Changes to a nanobody modelled against a Fibrobacter cold shock domain-containing protein

The target was a cold shock domain-containing protein from Fibrobacter sp.: MPSGRVRFFNDIIGSGFIESECEPGVIRFSYRDISKTGYRIVNEGQRVAFKLLRTERGPVAVEIIPEADQQ

The starting nanobody, numbered sequentially along its chain, was: QVQLQESGGGLVQAGGSLRLSCAASGRLSSFHLVGWYRQAPGKERELVATIDNRGKTFYADSVRGRFTIARDNAKNTVYLQMNSLNPEDTAVYYCNADTVNRRTGDDYDYWGQGTQVTVSS

Predicted starting complex, target first:
Amino acid sequence: MPSGRVRFFNDIIGSGFIESECEPGVIRFSYRDISKTGYRIVNEGQRVAFKLLRTERGPVAVEIIPEADQQ
Amino acid sequence: QVQLQESGGGLVQAGGSLRLSCAASGRLSSFHLVGWYRQAPGKERELVATIDNRGKTFYADSVRGRFTIARDNAKNTVYLQMNSLNPEDTAVYYCNADTVNRRTGDDYDYWGQGTQVTVSS
Repeated sequence: MPSGRVRFFNDIIGSGFIESECEPGVIRFSYRDISKTGYRIVNEGQRVAFKLLRTERGPVAVEIIPEADQQ
Repeated sequence: QVQLQESGGGLVQAGGSLRLSCAASGRLSSFHLVGWYRQAPGKERELVATIDNRGKTFYADSVRGRFTIARDNAKNTVYLQMNSLNPEDTAVYYCNADTVNRRTGDDYDYWGQGTQVTVSS
């Protein structure tokens, strides 16, 4: 399962970008795909695991799991 | 329905500059995140730059320091100033606008048709 670091997140919109450890560039994501209960946010700099989907408009991250310090 | 129209693309020598414009048919102030993506032949579409409704910007590492995004809500336009261009910047550039309401779950994603930028060595 790919891992990366959140490079941008706007908590009002619920959109952001992840820098993947597995490929160059950043991967777009939506708050809807953050796997946690309650208000779905992540912090910039936070490490996450995710599933990578390739779409006609570029890669997107889904099933995003924020990682604790030790995973 | 929102329409986005890019302009300002063309052929430029390496080291040169171009300014792209993206005109929106709806009020740009309604978009929470607007930006530019690019797609070179045989590659996936990739982020170039975004600017949110408060003016916070984010740039891909490959363009940081060379490109500047700005939004002019009065003119319903987003700009991408591209300086110090190199052949790796050759791509179709797409404008993107995101209209989101987290309270209702609405999330509308609008894209233009693209404008070609070609950087020759």

All structures and outcomes described here were predicted by computation, and none was measured.

1. The first design made V100G/D106S in CDR3, where V100 had rested against target I13 and D106 had grazed target R32. It outperformed the starting sequence in silico and became the parent. G100 only brushed I12 and I13, S106 had no lasting partner, and binder R102 gained a backbone hydrogen bond to target I12. Glycine may have let the loop settle closer, although the two changes were not tested separately.

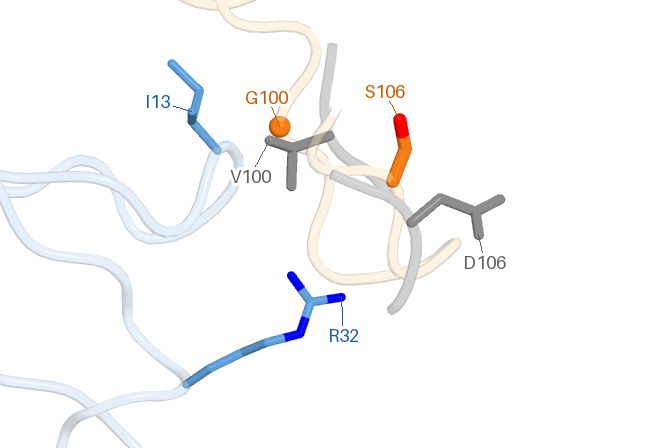
V100G/D106S near target I13 and R32, with old side chains in gray, new ones in orange and target residues in blue. Only one of the repeated predictions is pictured each time, with dashes for its possible hydrogen bonds; only those that persist from model to model count as bonds in the text.

2. In L33Y/D52N/D98N/N101L, CDR1 residue L33 had contacted target F8 and I13, and CDR2 residue D52 had touched F8 and hydrogen-bonded to N10. In CDR3, D98 had bonded to target S15 and formed a salt bridge with R28, while N101 had skimmed I12 and I13. The design underperformed the parent by a wide margin. Y33 and N98 retained only I13 contacts, N52 disengaged and L101 grazed I12. Losing both hydrophobic and polar contacts probably explains the drop.

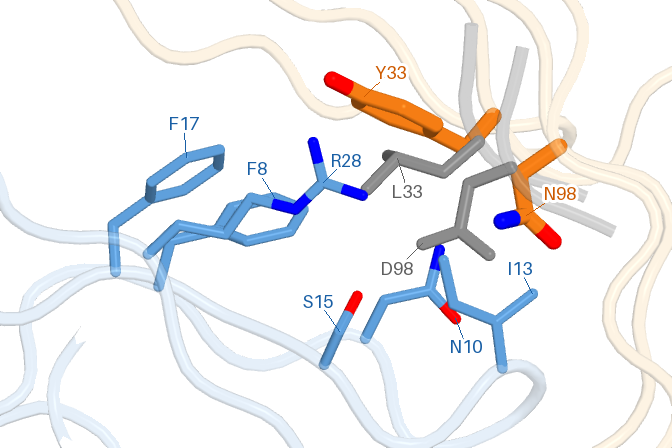
L33Y and D98N with target F8, N10, I13, S15 and R28.

3. F58Y/D98R/N101I/S106T altered CDR2 residue F58, which had lain against target R7, F8 and V26, along with the R28 partner D98 and the peripheral N101 and S106. It underperformed severely, and the complex could not be modelled with confidence. No new contacts could be assigned, but an arginine facing R28 or a hydroxyl in a largely hydrophobic patch could have been unfavorable.

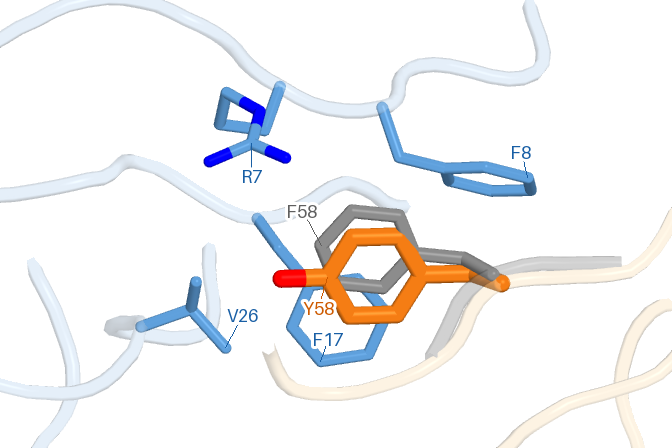
F58Y, laid onto the parent's pose, beside target R7, F8, F17 and V26.

4. D98Q/R102Y replaced the partner of target S15 and R28, and a CDR3 arginine that had paired with D11, touched G14, Y31 and Y39, and bonded to the backbones of I12 and R40. The design performed on a par with the parent, which was retained. Q98 hydrogen-bonded to S15 and R28, and Y102 preserved the backbone bonds while lying against G14, Y31, R40 and I41. Neither charge appeared essential when such contacts survived.

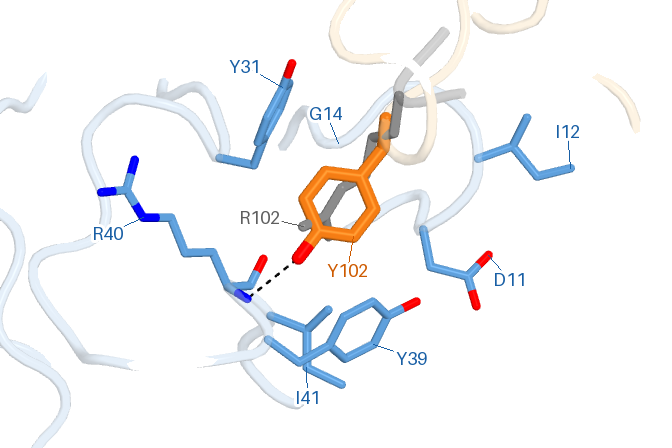
R102Y among target D11, I12, Y31, Y39, R40 and I41.

5. L33E/R102M/D107W/D109G changed the leucine on target F8 and I13, the arginine paired with D11, and the CDR3 aspartates paired with R32 and R28, respectively. Substantial underperformance followed. E33 made only glancing contacts, M102 kept the I12 backbone bond, W107 leaned on R32 and G109 had no partner. The likely cost was the combined loss of salt bridges and of leucine's hydrophobic packing.

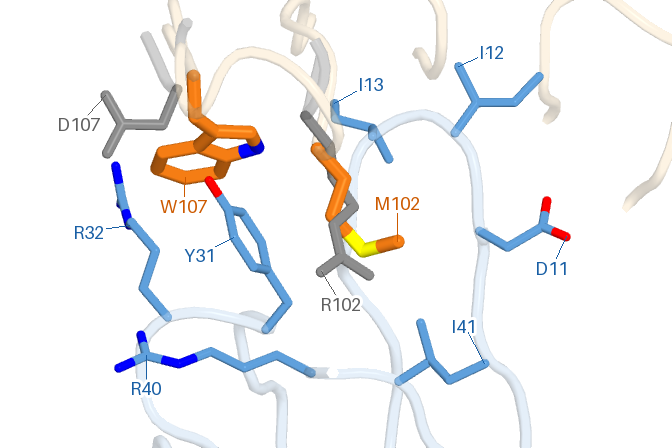
R102M and D107W near target D11, I12, Y31, R32 and I41.

6. G105N/D107E concerned two CDR3 neighbors of target R32: G105 had bonded to it through the backbone, and D107 had packed and formed a salt bridge with it. This design underperformed. N105 added hydrogen bonds to Y31 and R32, and E107 kept the salt bridge with less packing. The contacts offered no clear explanation.

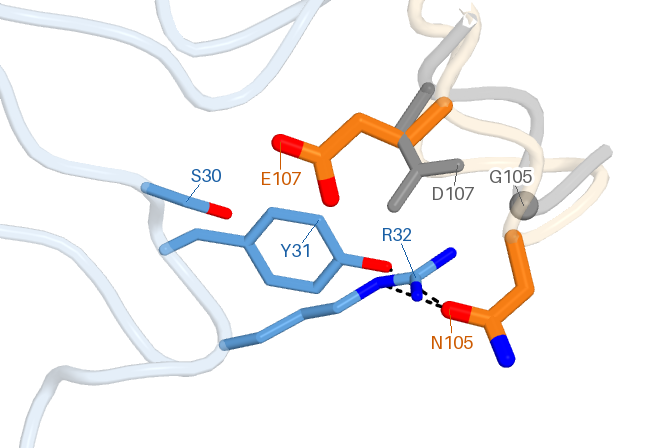
G105N/D107E beside target S30, Y31 and R32.

7. D98S/R102L shortened the residue bonded to target S15 and R28 and exchanged the arginine lying among D11, I12, Y31 and Y39. The result was level with the parent, which stayed in place. L102 moved to target R28 and F29, S98 made only faint contacts, and binder D107 lost its salt bridge. Binder L33 and F58 gained target F17, and G100 bonded to the I13 backbone, so a rearranged interface may have offset the losses.

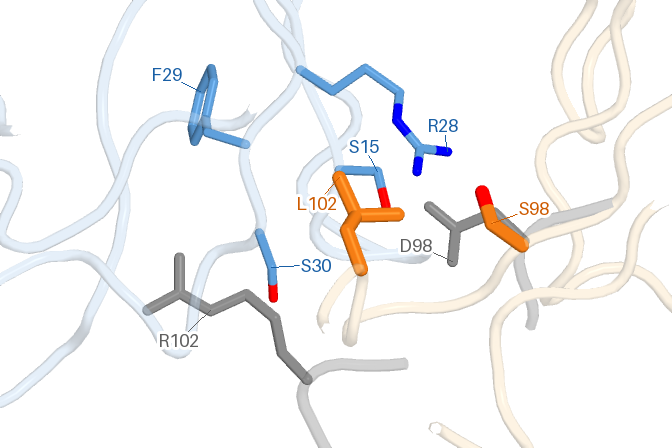
D98S/R102L near target S15, R28 and F29, with the parent laid onto the new pose.

8. In N96P/D107Y, N96 at the base of CDR3 had only grazed target R28, whereas D107 had paired with R32. The design greatly underperformed. P96 was out of contact, Y107 lay against R28 and S30 and bonded to target D33, and binder R102 and G105 lost their backbone bonds to I12 and R32. Proline, which restricts the backbone, may have displaced the loop.

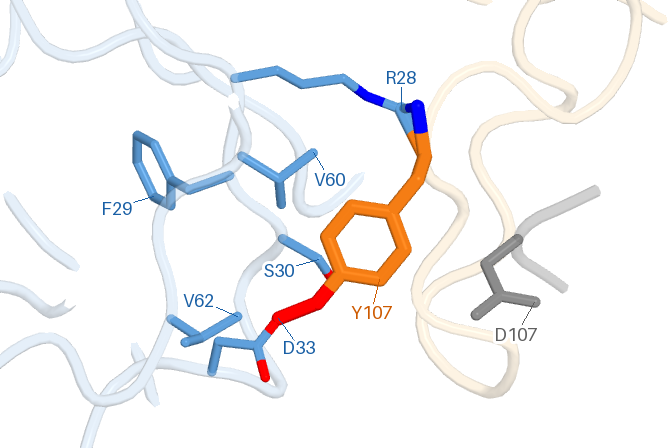
D107Y near target R28, S30 and D33, with the parent laid onto the new pose.

9. F58L/D98Q replaced the ring lying on target R7, F8 and V26 and the acid bonded to S15 and R28. It outperformed the parent, and both changes were carried forward. L58 kept the ring's partners and added F17, which binder framework residue Y37 now also reached. Q98 hydrogen-bonded to S15 and R28 and touched I13. Leucine may have fitted the aromatic patch better, although its contribution was not isolated.

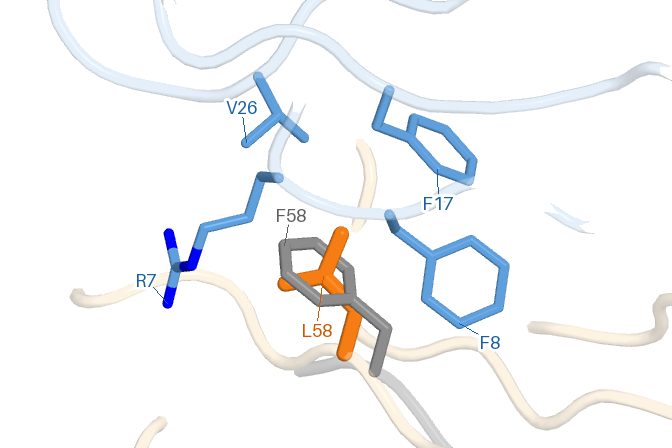
F58L against target R7, F8, F17 and V26.

10. L33D/D52S altered the leucine covering target F8 and I13 and the aspartate that touched F8 and bonded to N10. The pair underperformed the new parent. D33 still met F8 and I13 and bonded to N10, but S52 scarcely reached the target, and binder N53 and K56 lost their bonds to N10 and the F9 backbone. A charge beside hydrophobic residues and a loosened CDR2 were both plausible costs.

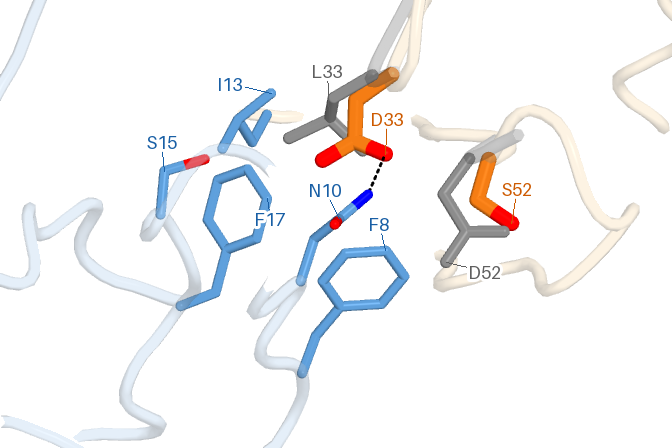
L33D/D52S with target F8, N10 and I13.

11. N96H/G105F changed a marginal neighbor of target R28 and the glycine whose backbone bonded to R32. Performance was essentially unchanged, and neither change was kept. H96 had no persistent partner, while F105 preserved the backbone bond and added packing against Y31. That gain may have been cancelled by the loss of the salt bridge from binder D109 to R28.

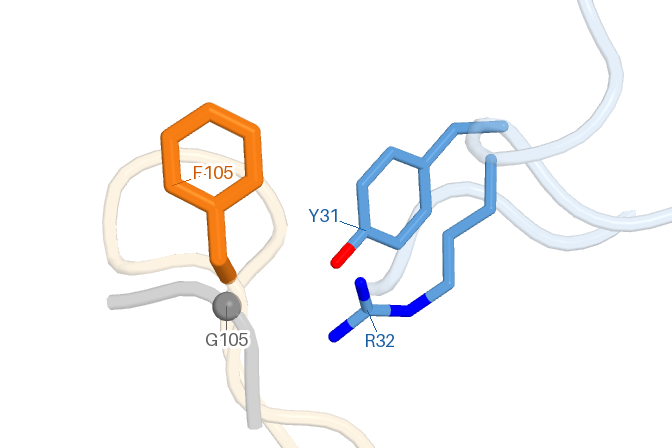
G105F beside target Y31 and R32.

12. T57S/Q98E/T99I/S106Y combined a change at Q98, the partner of target I13, S15 and R28, with changes at residues that had merely brushed F8, I13 and R32, respectively. It matched the parent without displacing it. E98 kept I13 and S15 and formed a salt bridge with R28, while the other new residues stayed clear of the target. Glutamate apparently served much as the similarly sized glutamine had.

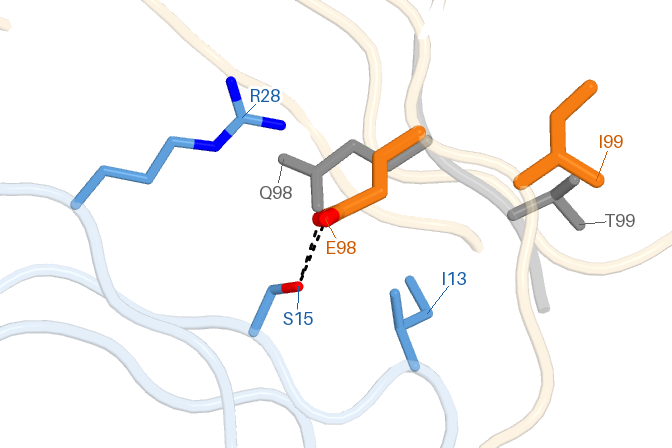
Q98E and T99I near target I13, S15 and R28.

13. In T57I/Q98Y/R102V/G105M, T57 had skimmed target F8, Q98 had bonded to S15 and R28, R102 had held Y31 and the I12 backbone, and G105 had bonded to R32. The design underperformed. I57 remained marginal, Y98 touched I13 and S15 without hydrogen bonds, V102 kept only Y31, and M105 added packing on Y31 and R32. The extra hydrophobic contact seemingly did not make up for the lost bonds.

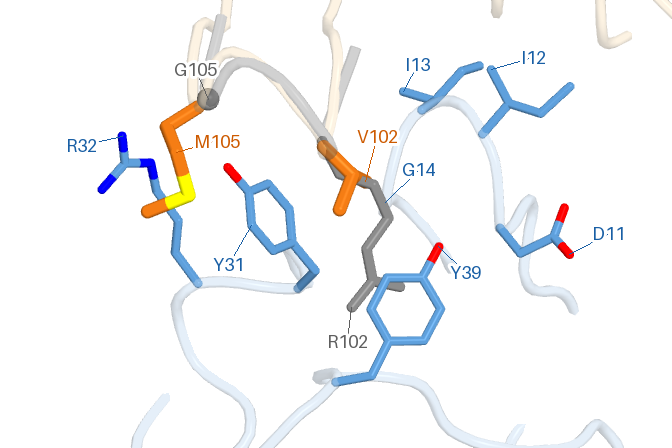
R102V and G105M near target I12, Y31, R32 and Y39.

14. L33D/N101M replaced the leucine on target F8 and I13 and an asparagine at the edge of I12. This combination underperformed the parent. M101 remained peripheral, whereas D33 left F8 and bonded to N10, which binder D52 and N53 both released. The new aspartate probably disturbed the CDR2 contacts while sacrificing leucine's packing.

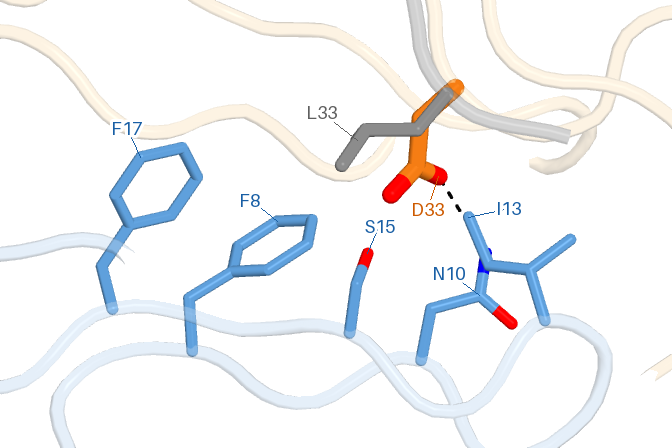
L33D with target F8, N10 and I13.

15. S106Q/D107Y changed a serine that had grazed target R32 and the aspartate paired with it. The design neither outperformed nor underperformed, so the parent stood. Q106 stayed marginal, and Y107 hydrogen-bonded to R28 instead. The R32 salt bridge thus seemed replaceable, which pointed to proline as the likelier liability in design 8, although the parents differed.

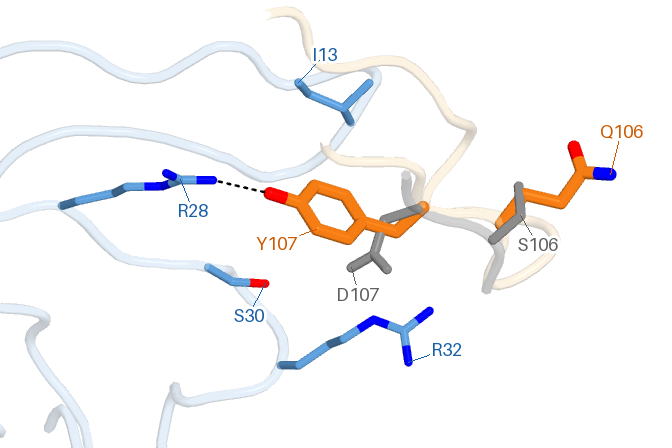
S106Q/D107Y near target R28, S30 and R32.

16. L33S/D52N/Y59F/D109W altered the residues holding target F8, I13 and N10, a CDR2 tyrosine skimming R7, and the aspartate paired with R28. It underperformed heavily. S33 and F59 were out of contact, N52 kept F8 but lost N10, and W109 lay against R28 without a complementary charge. Binder Y37 and K56 also lost contacts, suggesting that the interface had loosened broadly.

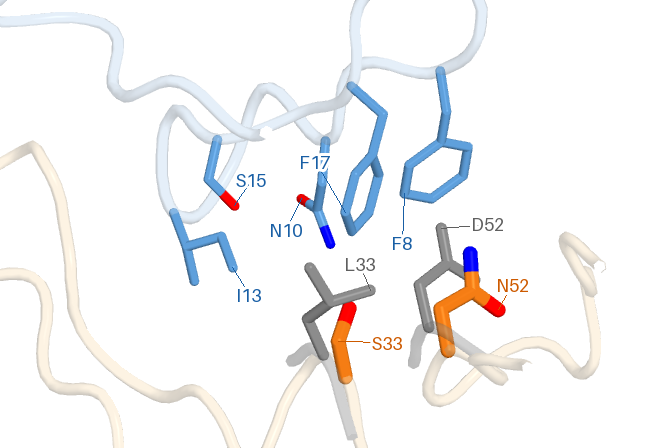
L33S and D52N with target F8, N10, I13 and F17.

17. In N53K/Q98N/G100W/S106N, CDR2 residue N53 had bonded to target N10 and Q98 to S15 and R28, while G100 had brushed I12 and I13 and S106 had brushed R32. The parent outperformed this design. K53, N98 and N106 all lacked stable partners, although W100 lay across I13, S15 and S30. The bulky ring may have crowded the shortened residue 98 away from its partners.

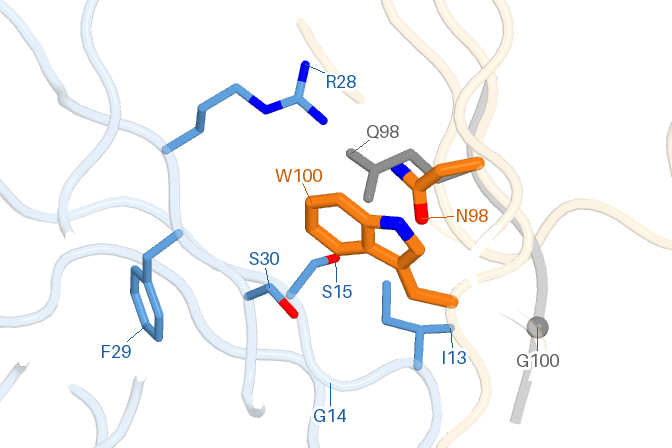
G100W and Q98N near target I13, S15, R28 and S30.

18. F31I/H32N/V34A/D107E changed three CDR1 residues, of which only H32 had touched the target, at I12 and I13, together with the aspartate paired with R32. It outperformed the parent and was adopted. I31 and A34 remained out of contact and N32 kept I12. E107 retained the salt bridge, reached I13 and hydrogen-bonded to Y31, while binder R103 paired with target D11 and G105 lost its R32 bond. Glutamate's reach may have helped, but since D107E had also appeared in the underperforming design 6, any benefit probably depended on its surroundings.

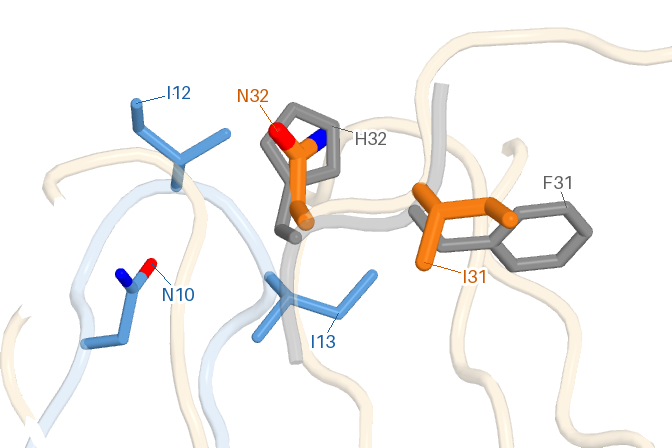
H32N and F31I near target N10, I12 and I13.

Design 18 was the best overall, far outperforming the starting nanobody in silico with a confidently predicted interface. It carried F31I/H32N/V34A/F58L/D98Q/V100G/D106S/D107E, giving the sequence: QVQLQESGGGLVQAGGSLRLSCAASGRLSSINLAGWYRQAPGKERELVATIDNRGKTLYADSVRGRFTIARDNAKNTVYLQMNSLNPEDTAVYYCNAQTGNRRTGSEYDYWGQGTQVTVSS

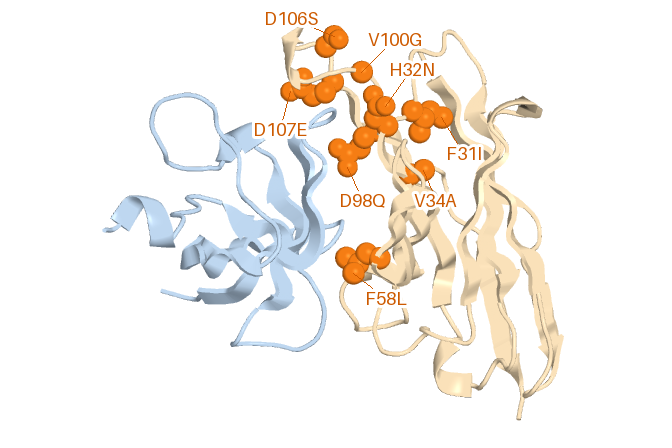
The final complex, with the target in pale blue, the binder in pale orange and side chains that differ from the start as orange spheres.

The predictions favored hydrophobic cover for target F8, I13, F17 and V26, supplied by binder L33 and L58 with framework Y37 and L47. Beside this patch, they favored the short polar D52 and N53 for bonding to target N10. Every design that replaced L33, D52 or N53 underperformed, though always with other changes present. Framework residues E44 and W111 of the binder, lying against target R54 and R57, were never varied.

In CDR3, the predictions favored glutamine or glutamate at 98 to reach target S15 and R28, and a small residue at 100. Binder R102 and R103 complemented target D11, while E107 and D109 complemented R32 and R28. These charges were not all indispensable: tyrosine or leucine at 102 and tyrosine at 107 were tolerated when they found other contacts. On this evidence, the changes to avoid were polar or charged replacements for L33, proline at 96, arginine or asparagine at 98, removal of the acid at 109, and added bulk at the expense of existing hydrogen bonds.